The target is a phosphoesterase from Acholeplasmataceae, possibly a single domain of the full protein, and the binder is a 91-residue minibinder.

Target sequence: MKILITGDIHGKLDLLEQVIEKHPDIDYHLNTGDLSISIKDISQNDIIAVKGNADIYVTLPESRILNIDNEVIYLTHGHIENVKYGLNKLREKAKLQKATICIFGHTHKPLIELYDDILYLNPGSLKEAQHLIHIL

Starting binder sequence: MSRRRRRRRRARSEDLSRDFVNLLLLLLASDEDEAEYEEEYETEDGRRIILRASKRRSGGRTRIRVEFESDGDIFTSILSLLRRFRRRRRQ

Every structure and every change in binding described here comes from a structure prediction model's view of the interface; none of it was measured in the lab.

The first candidate carries R6K + G72A + F75Y, and in this variant the interaction with the target is predicted to be preserved. F75, on the binder's second helix, packs against the target's I112 and I133; as Y75 it reaches P110, I112, H131 and L132. The ring survives the exchange, which may be why the site tolerates the added hydroxyl. K6 stays clear of the target, as R6 did, and position 72, in a loop, makes only glancing contact either way. The starting design remains the parent.

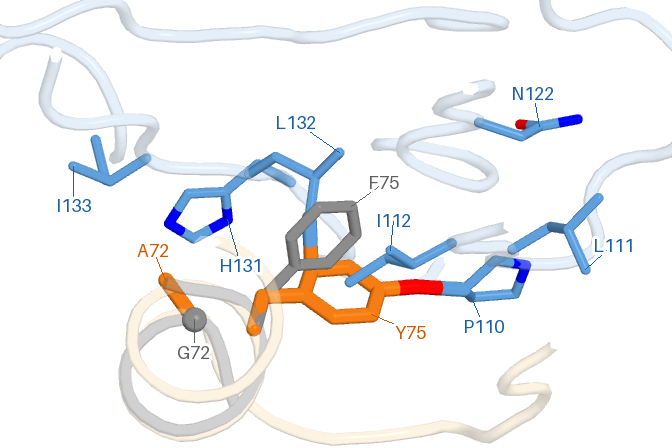
F75Y and G72A near the target's I112, H131, L132 and I133, with the old side chains in gray, the new ones in orange and the target's residues in blue. These views use one predicted model apiece and draw its polar contacts as dashes; only those that persist from model to model count as bonds in the text.

Next comes I78V, also on helix 2. Swap it in and the binder is predicted to end up binding just like the parent. I78 packs on the target's I112, and V78 does the same. The substitution trims a little bulk but keeps a branched, greasy side chain, probably enough for this contact. The parent is unchanged.

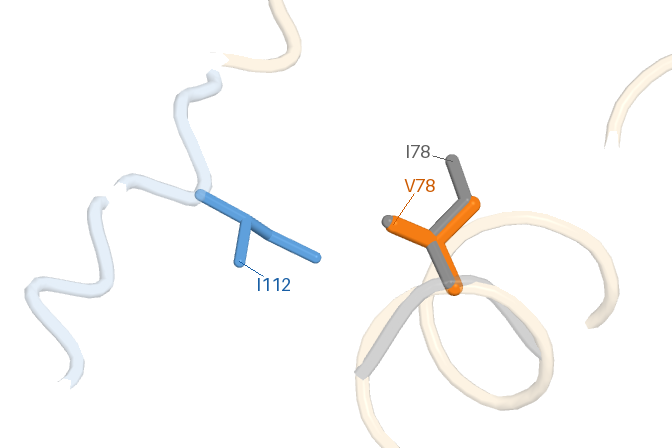
I78V beside the target's I112.

V66L falls on strand 4, the binder's edge strand along the target. Think of it as a predicted downgrade to binding, of plain size. The backbone hydrogen bond between residue 66 and the target's I112 survives, so the loss lies elsewhere: F68 no longer packs on P110, nor F75 on I133. The larger leucine may disturb how its neighbors settle. The parent stays as it was.

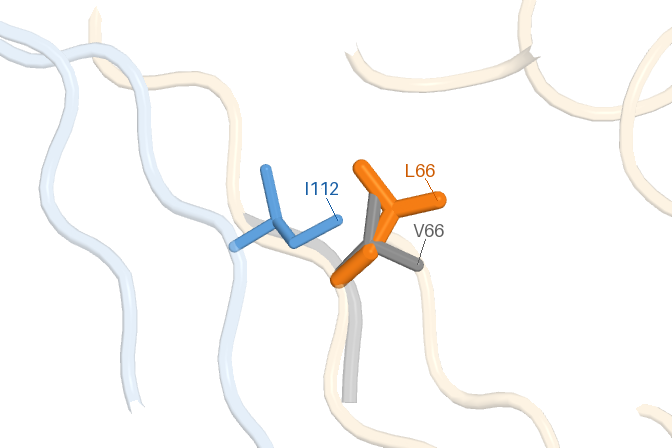
V66L on the strand beside the target's I112.

The next candidate combines D71V + F75V + R90D. Computed for this trio: weaker binding to the target. V71, in the loop, picks up contacts with Q130 and H131 that D71 lacked. V75 keeps only L132, where F75 had packed on I112 and I133. At the far end of helix 2, R90 had hydrogen-bonded to the backbone of the target's D117; D90 instead sets one negative charge near another. Lost aromatic bulk and charge repulsion are both plausible causes, but the trio can't separate them. The candidate is dropped.

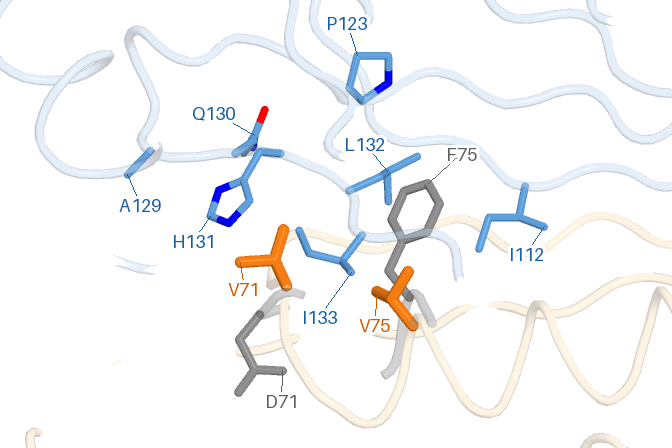
F75V and D71V near the target's I112, Q130, H131 and L132.

R86Y tests a helix 2 arginine by itself. In comparison to the parent, the binder carrying it shows a predicted loss of affinity for the target. R86 forms a salt bridge with the target's E71, hydrogen-bonds to the backbone of T100, and packs on L114 and D117. Y86 keeps only the L114 packing, and the neighboring R89 loses its salt bridge with D117. Tyrosine carries no positive charge to offer E71, which likely accounts for much of the drop. R86 stays.

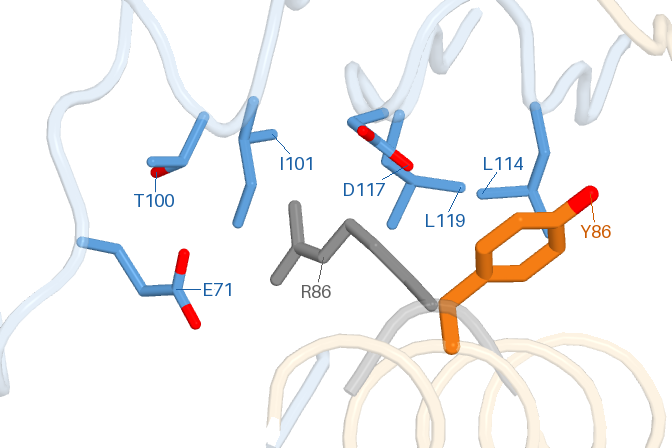
R86Y near the target's E71, T100, L114 and D117.

The candidate with V21A + T76P + R83M looks, by prediction, like neither a better nor a worse binder than the parent. That is surprising from the contacts alone. On helix 2, T76 gives up its hydrogen bond to the backbone of L132 and its packing on H134, while R83 gives up a salt bridge with E71 and its hold on L119, I135 and L136. V21, on helix 1, never touches the target. L79 and L82 both gain packing on I112, and that extra greasy contact may offset the losses. The parent carries on unchanged.

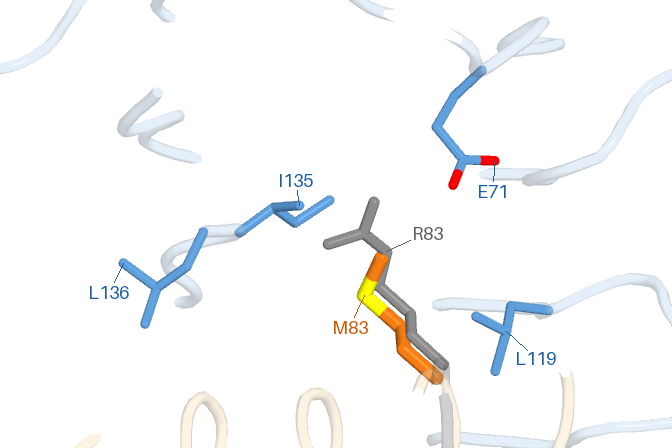
R83M near the target's E71, L119, I135 and L136.

With G72H, a loop glycine becomes a histidine, and the interaction with the target is predicted to be preserved. G72 only grazes Q130 and L132, whereas H72 packs properly on H131 and L132. The new contact brings no visible benefit, perhaps because a side chain in this loop adds little to the hold made by the strand and helix. The parent remains.

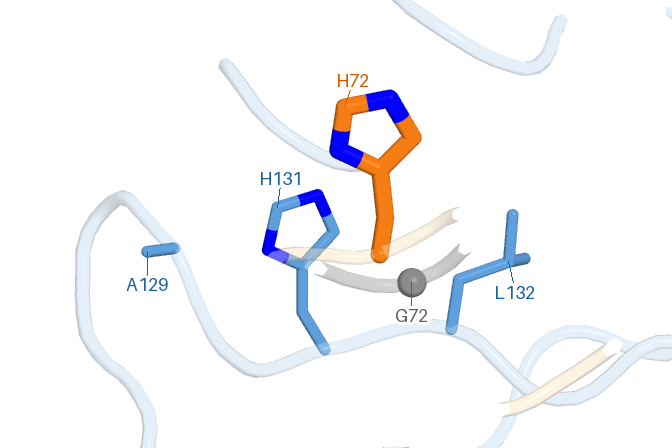
G72H near the target's A129, H131 and L132.

Three substitutions on strand 4 arrive together: R61E + I64V + R65Q. Swap them in and the binder ends up, by prediction, a weaker binder. E61 trades the packing of R61 on Y115 for a hydrogen bond to that residue, and no longer sets a positive charge near the target's K95. V64 keeps the backbone hydrogen bond with L114 but loses the side chain's packing there. Q65 still packs on L111 and E113 but, being uncharged, can't keep the salt bridge R65 made with E113. Any of these could matter, and the set isolates none. It isn't carried forward.

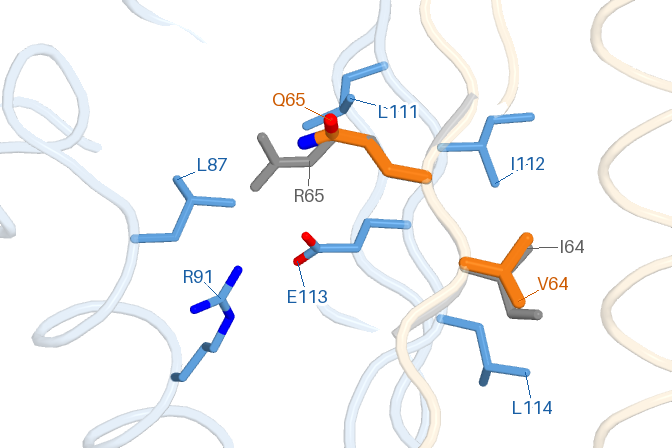
R65Q and I64V near the target's R91, L111, E113 and L114.

F75D puts an acid where the phenylalanine was, with nothing else changed. Think of it as a large predicted downgrade to binding. F75 packs on I112 and I133; D75 just grazes I133. Nearby, I78 loses I112 and R83 loses L119, and a new salt bridge between the binder's D73 and the target's K22 doesn't make up for it. A small charged group is poorly suited to a greasy patch, the likeliest reason for the fall. F75 stays in the parent.

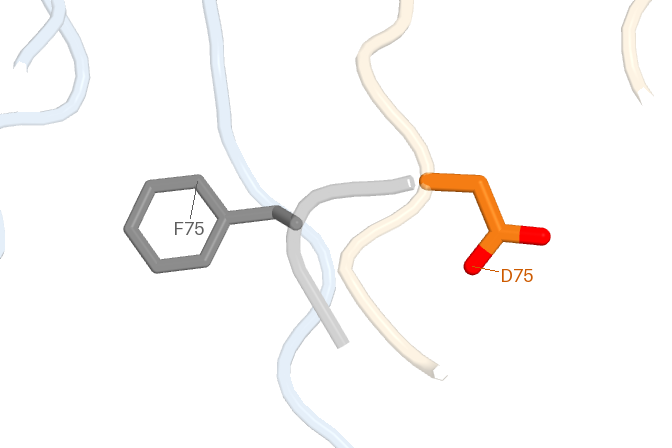
F75D, with the old binder laid onto the new pose and no target residue close enough to be drawn.

The next candidate carries F68I + S80P + F85R. Computed for this set: far weaker binding to the target. I68, on strand 4, holds P110 but lets go of I112. P80, on helix 2, gains contact with I135 and L136. R85 abandons the packing F85 had on L114. The whole binder also shifts on the target, so no single substitution can be blamed, though the loss of two aromatic rings from greasy contacts is a reasonable suspicion. The parent is kept.

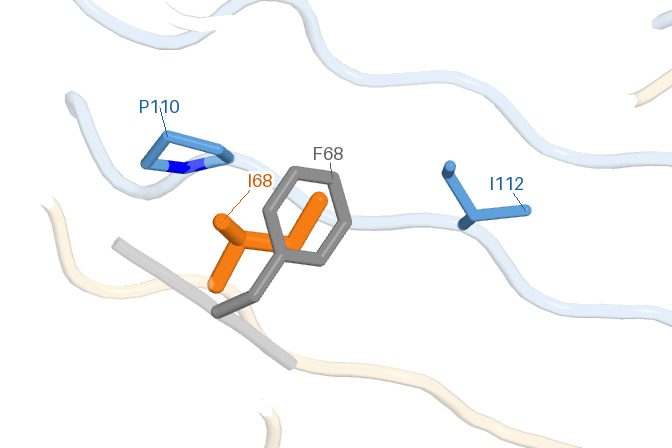
F68I near the target's P110 and I112.

R65M returns to strand 4, this time alone. In comparison to the parent, the binder carrying it shows a predicted loss of affinity for the target. R65 packs on L111 and E113 and forms a salt bridge with E113; M65 keeps only L111. R63 picks up a salt bridge with E113 in its place, yet the balance is still negative. Methionine has no charge to pair with the glutamate, and that probably costs something here. R65 stays.

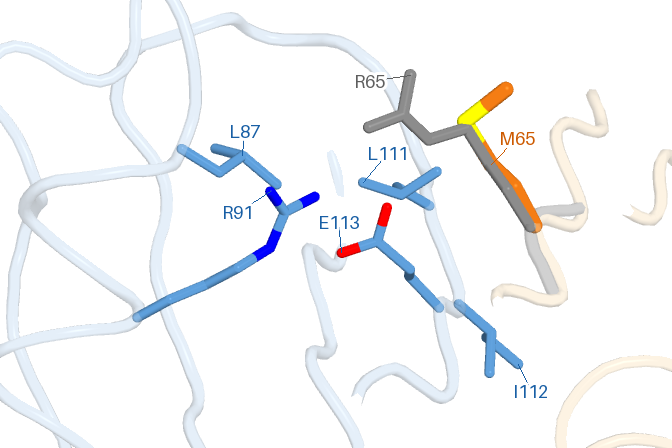
R65M near the target's R91, L111, I112 and E113.

A11V + F20A + F75Y brings the tyrosine back with different partners. This variant looks, by prediction, like a better binder than the parent. Neither residue 11 nor residue 20 touches the target before or after. Y75 packs on I112, L121 and L132, where F75 had I112 and I133, and L79 gains I112. A ring with a polar edge seems to suit this mixed surface, but the same substitution made no difference in its earlier company, so the credit can't be given to Y75 alone. All three substitutions enter the new parent.

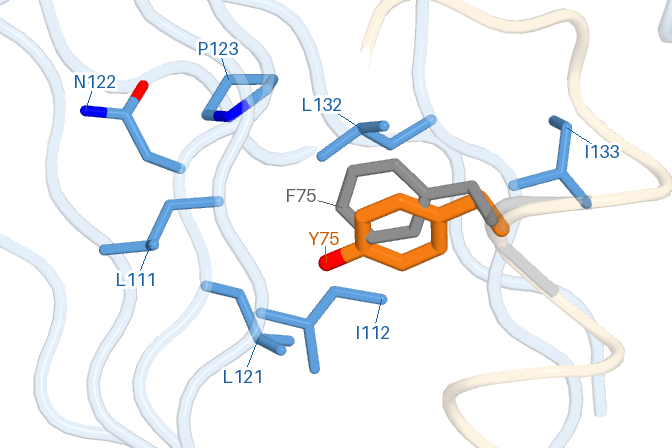
F75Y near the target's I112, L121, L132 and I133.

S70G changes one loop residue in that new parent, and the interaction with the target is predicted to be strengthened. The contacts hardly explain it: S70 grazes A129 and Q130, and G70 grazes H131. Glycine is the smallest and most flexible residue, so it may let the loop settle more easily, but that is only a guess. G70 joins the parent.

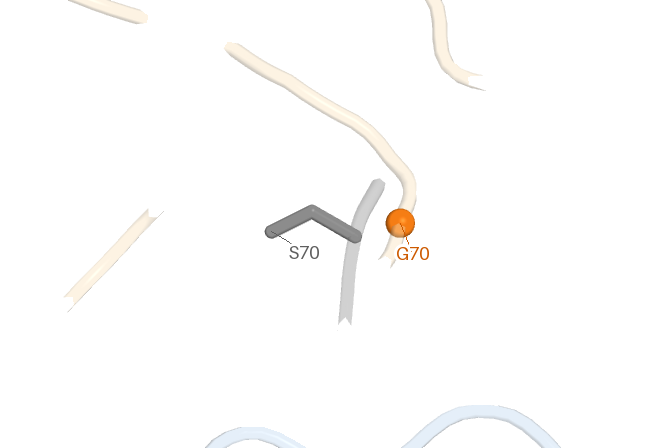
S70G in its loop, with no target residue close enough to be drawn.

I64W places a large ring at the middle of strand 4. Swap it in and the binder ends up a far weaker binder, according to the prediction. W64 keeps the backbone hydrogen bond with L114 and packs on that leucine too, so the site itself looks intact. Around it, though, Y75 loses I112 and F85 loses L114. The tryptophan is probably too bulky for its neighbors to keep their places. I64 is retained.

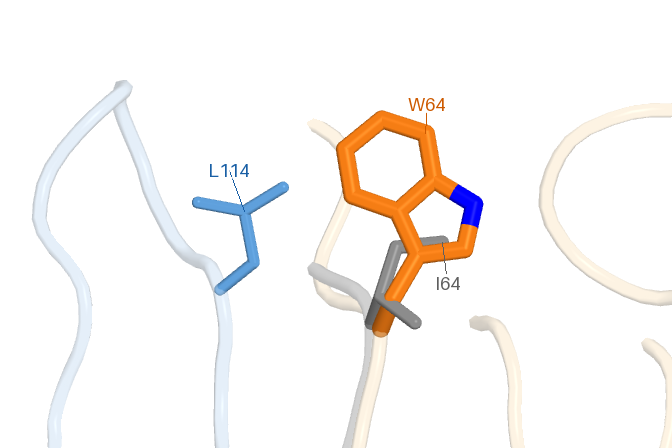
I64W beside the target's L114.

A35V + T76D + L81A are tried together. Think of the trio as a predicted upgrade to binding. Residues 35 and 81 don't touch the target before or after. T76, which in this parent only skims I133, H134 and I135, becomes D76, which packs on L132. Elsewhere, F68 gains a backbone hydrogen bond with P110 and packing on L111, and L82 gains I112. Firmer contact along the strand and helix may explain the improvement, but which substitution brings it about is unresolved. All three join the parent.

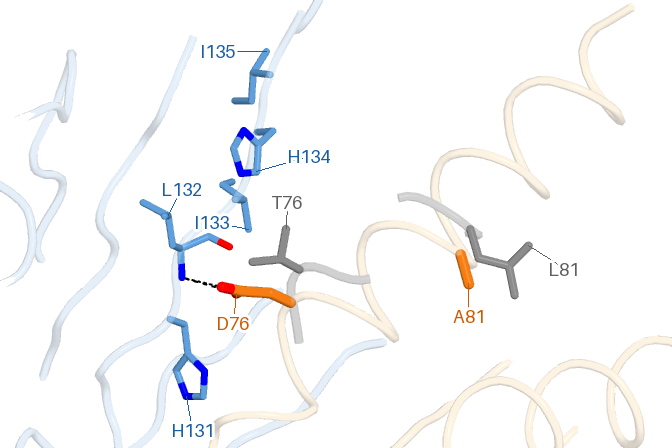
T76D and L81A near the target's L132, I133, H134 and I135.

R90V tests the end of helix 2. Computed for this candidate: essentially unaltered binding to the target. R90 forms a salt bridge with D117, and V90 merely brushes that residue; R86 also loses its packing on L119. A charge pair at the rim may be worth little, particularly while R86 still lies close by. The parent keeps R90.

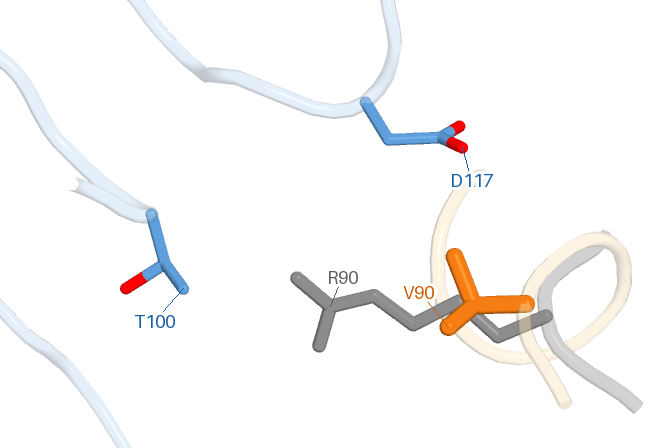
R90V near the target's T100 and D117.

R65W revisits position 65 with a large aromatic. In comparison to the parent, the binder carrying it shows no real change in predicted affinity for the target. W65 loses the salt bridge with E113 but still packs on both L111 and E113, while R63 gains a salt bridge with E113. F68 gives up its backbone bond with P110. The broad ring may make up in surface for what it lacks in charge, which the slimmer methionine did not manage in the earlier parent. R65 remains.

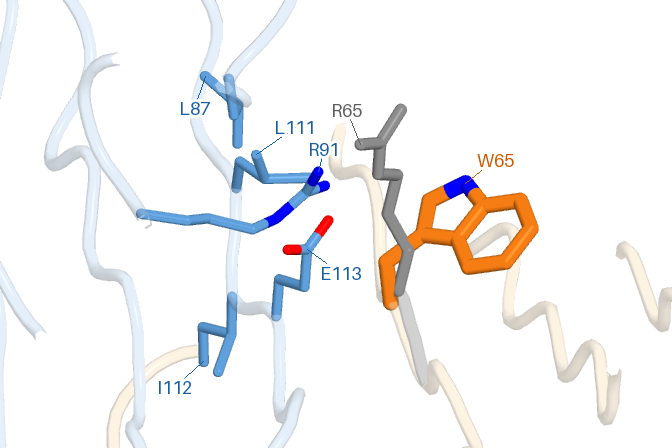
R65W near the target's R91, L111, I112 and E113.

R63M, two residues away on the same strand, looks in the prediction like neither a better nor a worse binder than the parent. M63 packs on E113 and Y115 just as R63 does. What disappears is a positive charge facing the target's R91, so losing the arginine may cost little. The parent is unchanged.

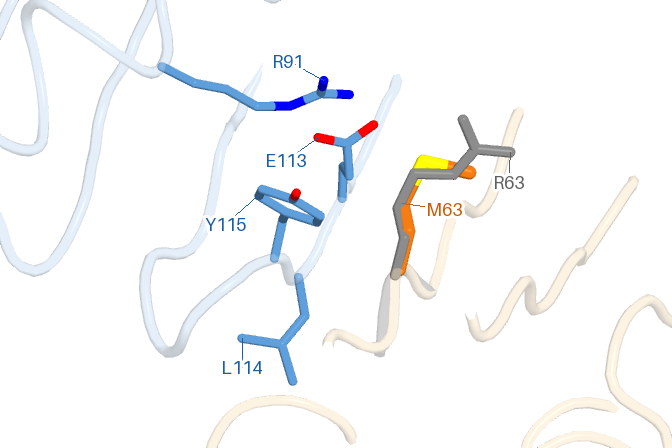
R63M near the target's R91, E113 and Y115.

R65F + Y75V + R83N alters the strand and the helix at once. In this variant, the interaction with the target is predicted to be greatly weakened, to the point that the model no longer settles on a reliable placement for the binder. In the parent, Y75 packs on P110, L111, I112 and H131 and its side chain hydrogen-bonds to the backbones of L111 and N122; R65 and R83 form salt bridges with E113 and E71. Valine can neither fill the space of the tyrosine nor make its hydrogen bonds, a likely contributor, but the three aren't separated. The parent stands.

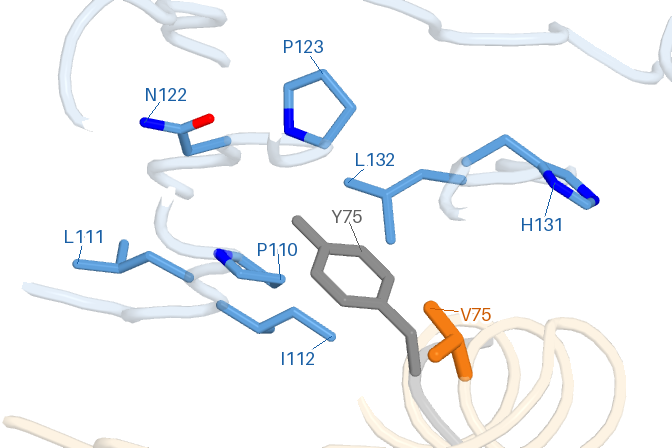
Y75V near the target's P110, L111, I112, N122, H131 and L132.

The best design is therefore the parent that emerged with A35V + T76D + L81A, which also carries A11V + F20A + F75Y and S70G. It is predicted to bind far better than the starting design.

Best binder sequence: MSRRRRRRRRVRSEDLSRDAVNLLLLLLASDEDEVEYEEEYETEDGRRIILRASKRRSGGRTRIRVEFEGDGDIYDSILSALRRFRRRRRQ

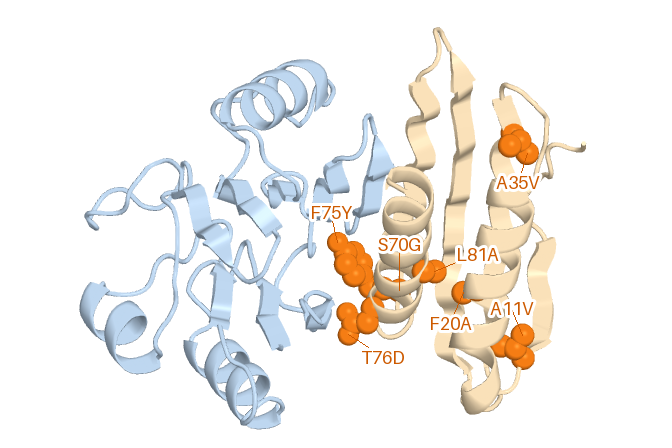
The whole complex, with the target in pale blue, the binder in pale orange, and the side chains that differ from the starting design as orange spheres.

What the predictions favor is a binder that lays a strand along the target's 110 to 115 stretch and sets a helix over the greasy surface beside it. On the strand, position 64 wants a medium, branched residue: isoleucine serves, tryptophan is far too costly, and valine appeared only in a weaker combination. Position 66 prefers valine to leucine. Position 65 does well with arginine, which pairs with E113, or with tryptophan, which covers the same ground; methionine falls short, and glutamine and phenylalanine came only in losing sets. Position 63 accepts arginine or methionine.

On the helix, position 75 is the most telling. It wants an aromatic ring, with tyrosine at least as good as phenylalanine; aspartate alone is ruinous, and valine appeared in two losing combinations. Position 78 needs a modest greasy residue, isoleucine or valine. Position 86 should keep its arginine, which answers E71. Position 90 is forgiving of valine, though an acid facing D117 is a doubtful choice. Keeping aromatics at 68 and 85 looks prudent, although their replacements were tested only together. Position 83 is less clear, since losing its arginine was harmless in one set and part of a collapse in another. In the loop, glycine at 70 helps for reasons the contacts don't show, while 72 tolerates change. Above all, avoid placing charge in the greasy patch around I112 and I133, or forcing bulk into the middle of the strand.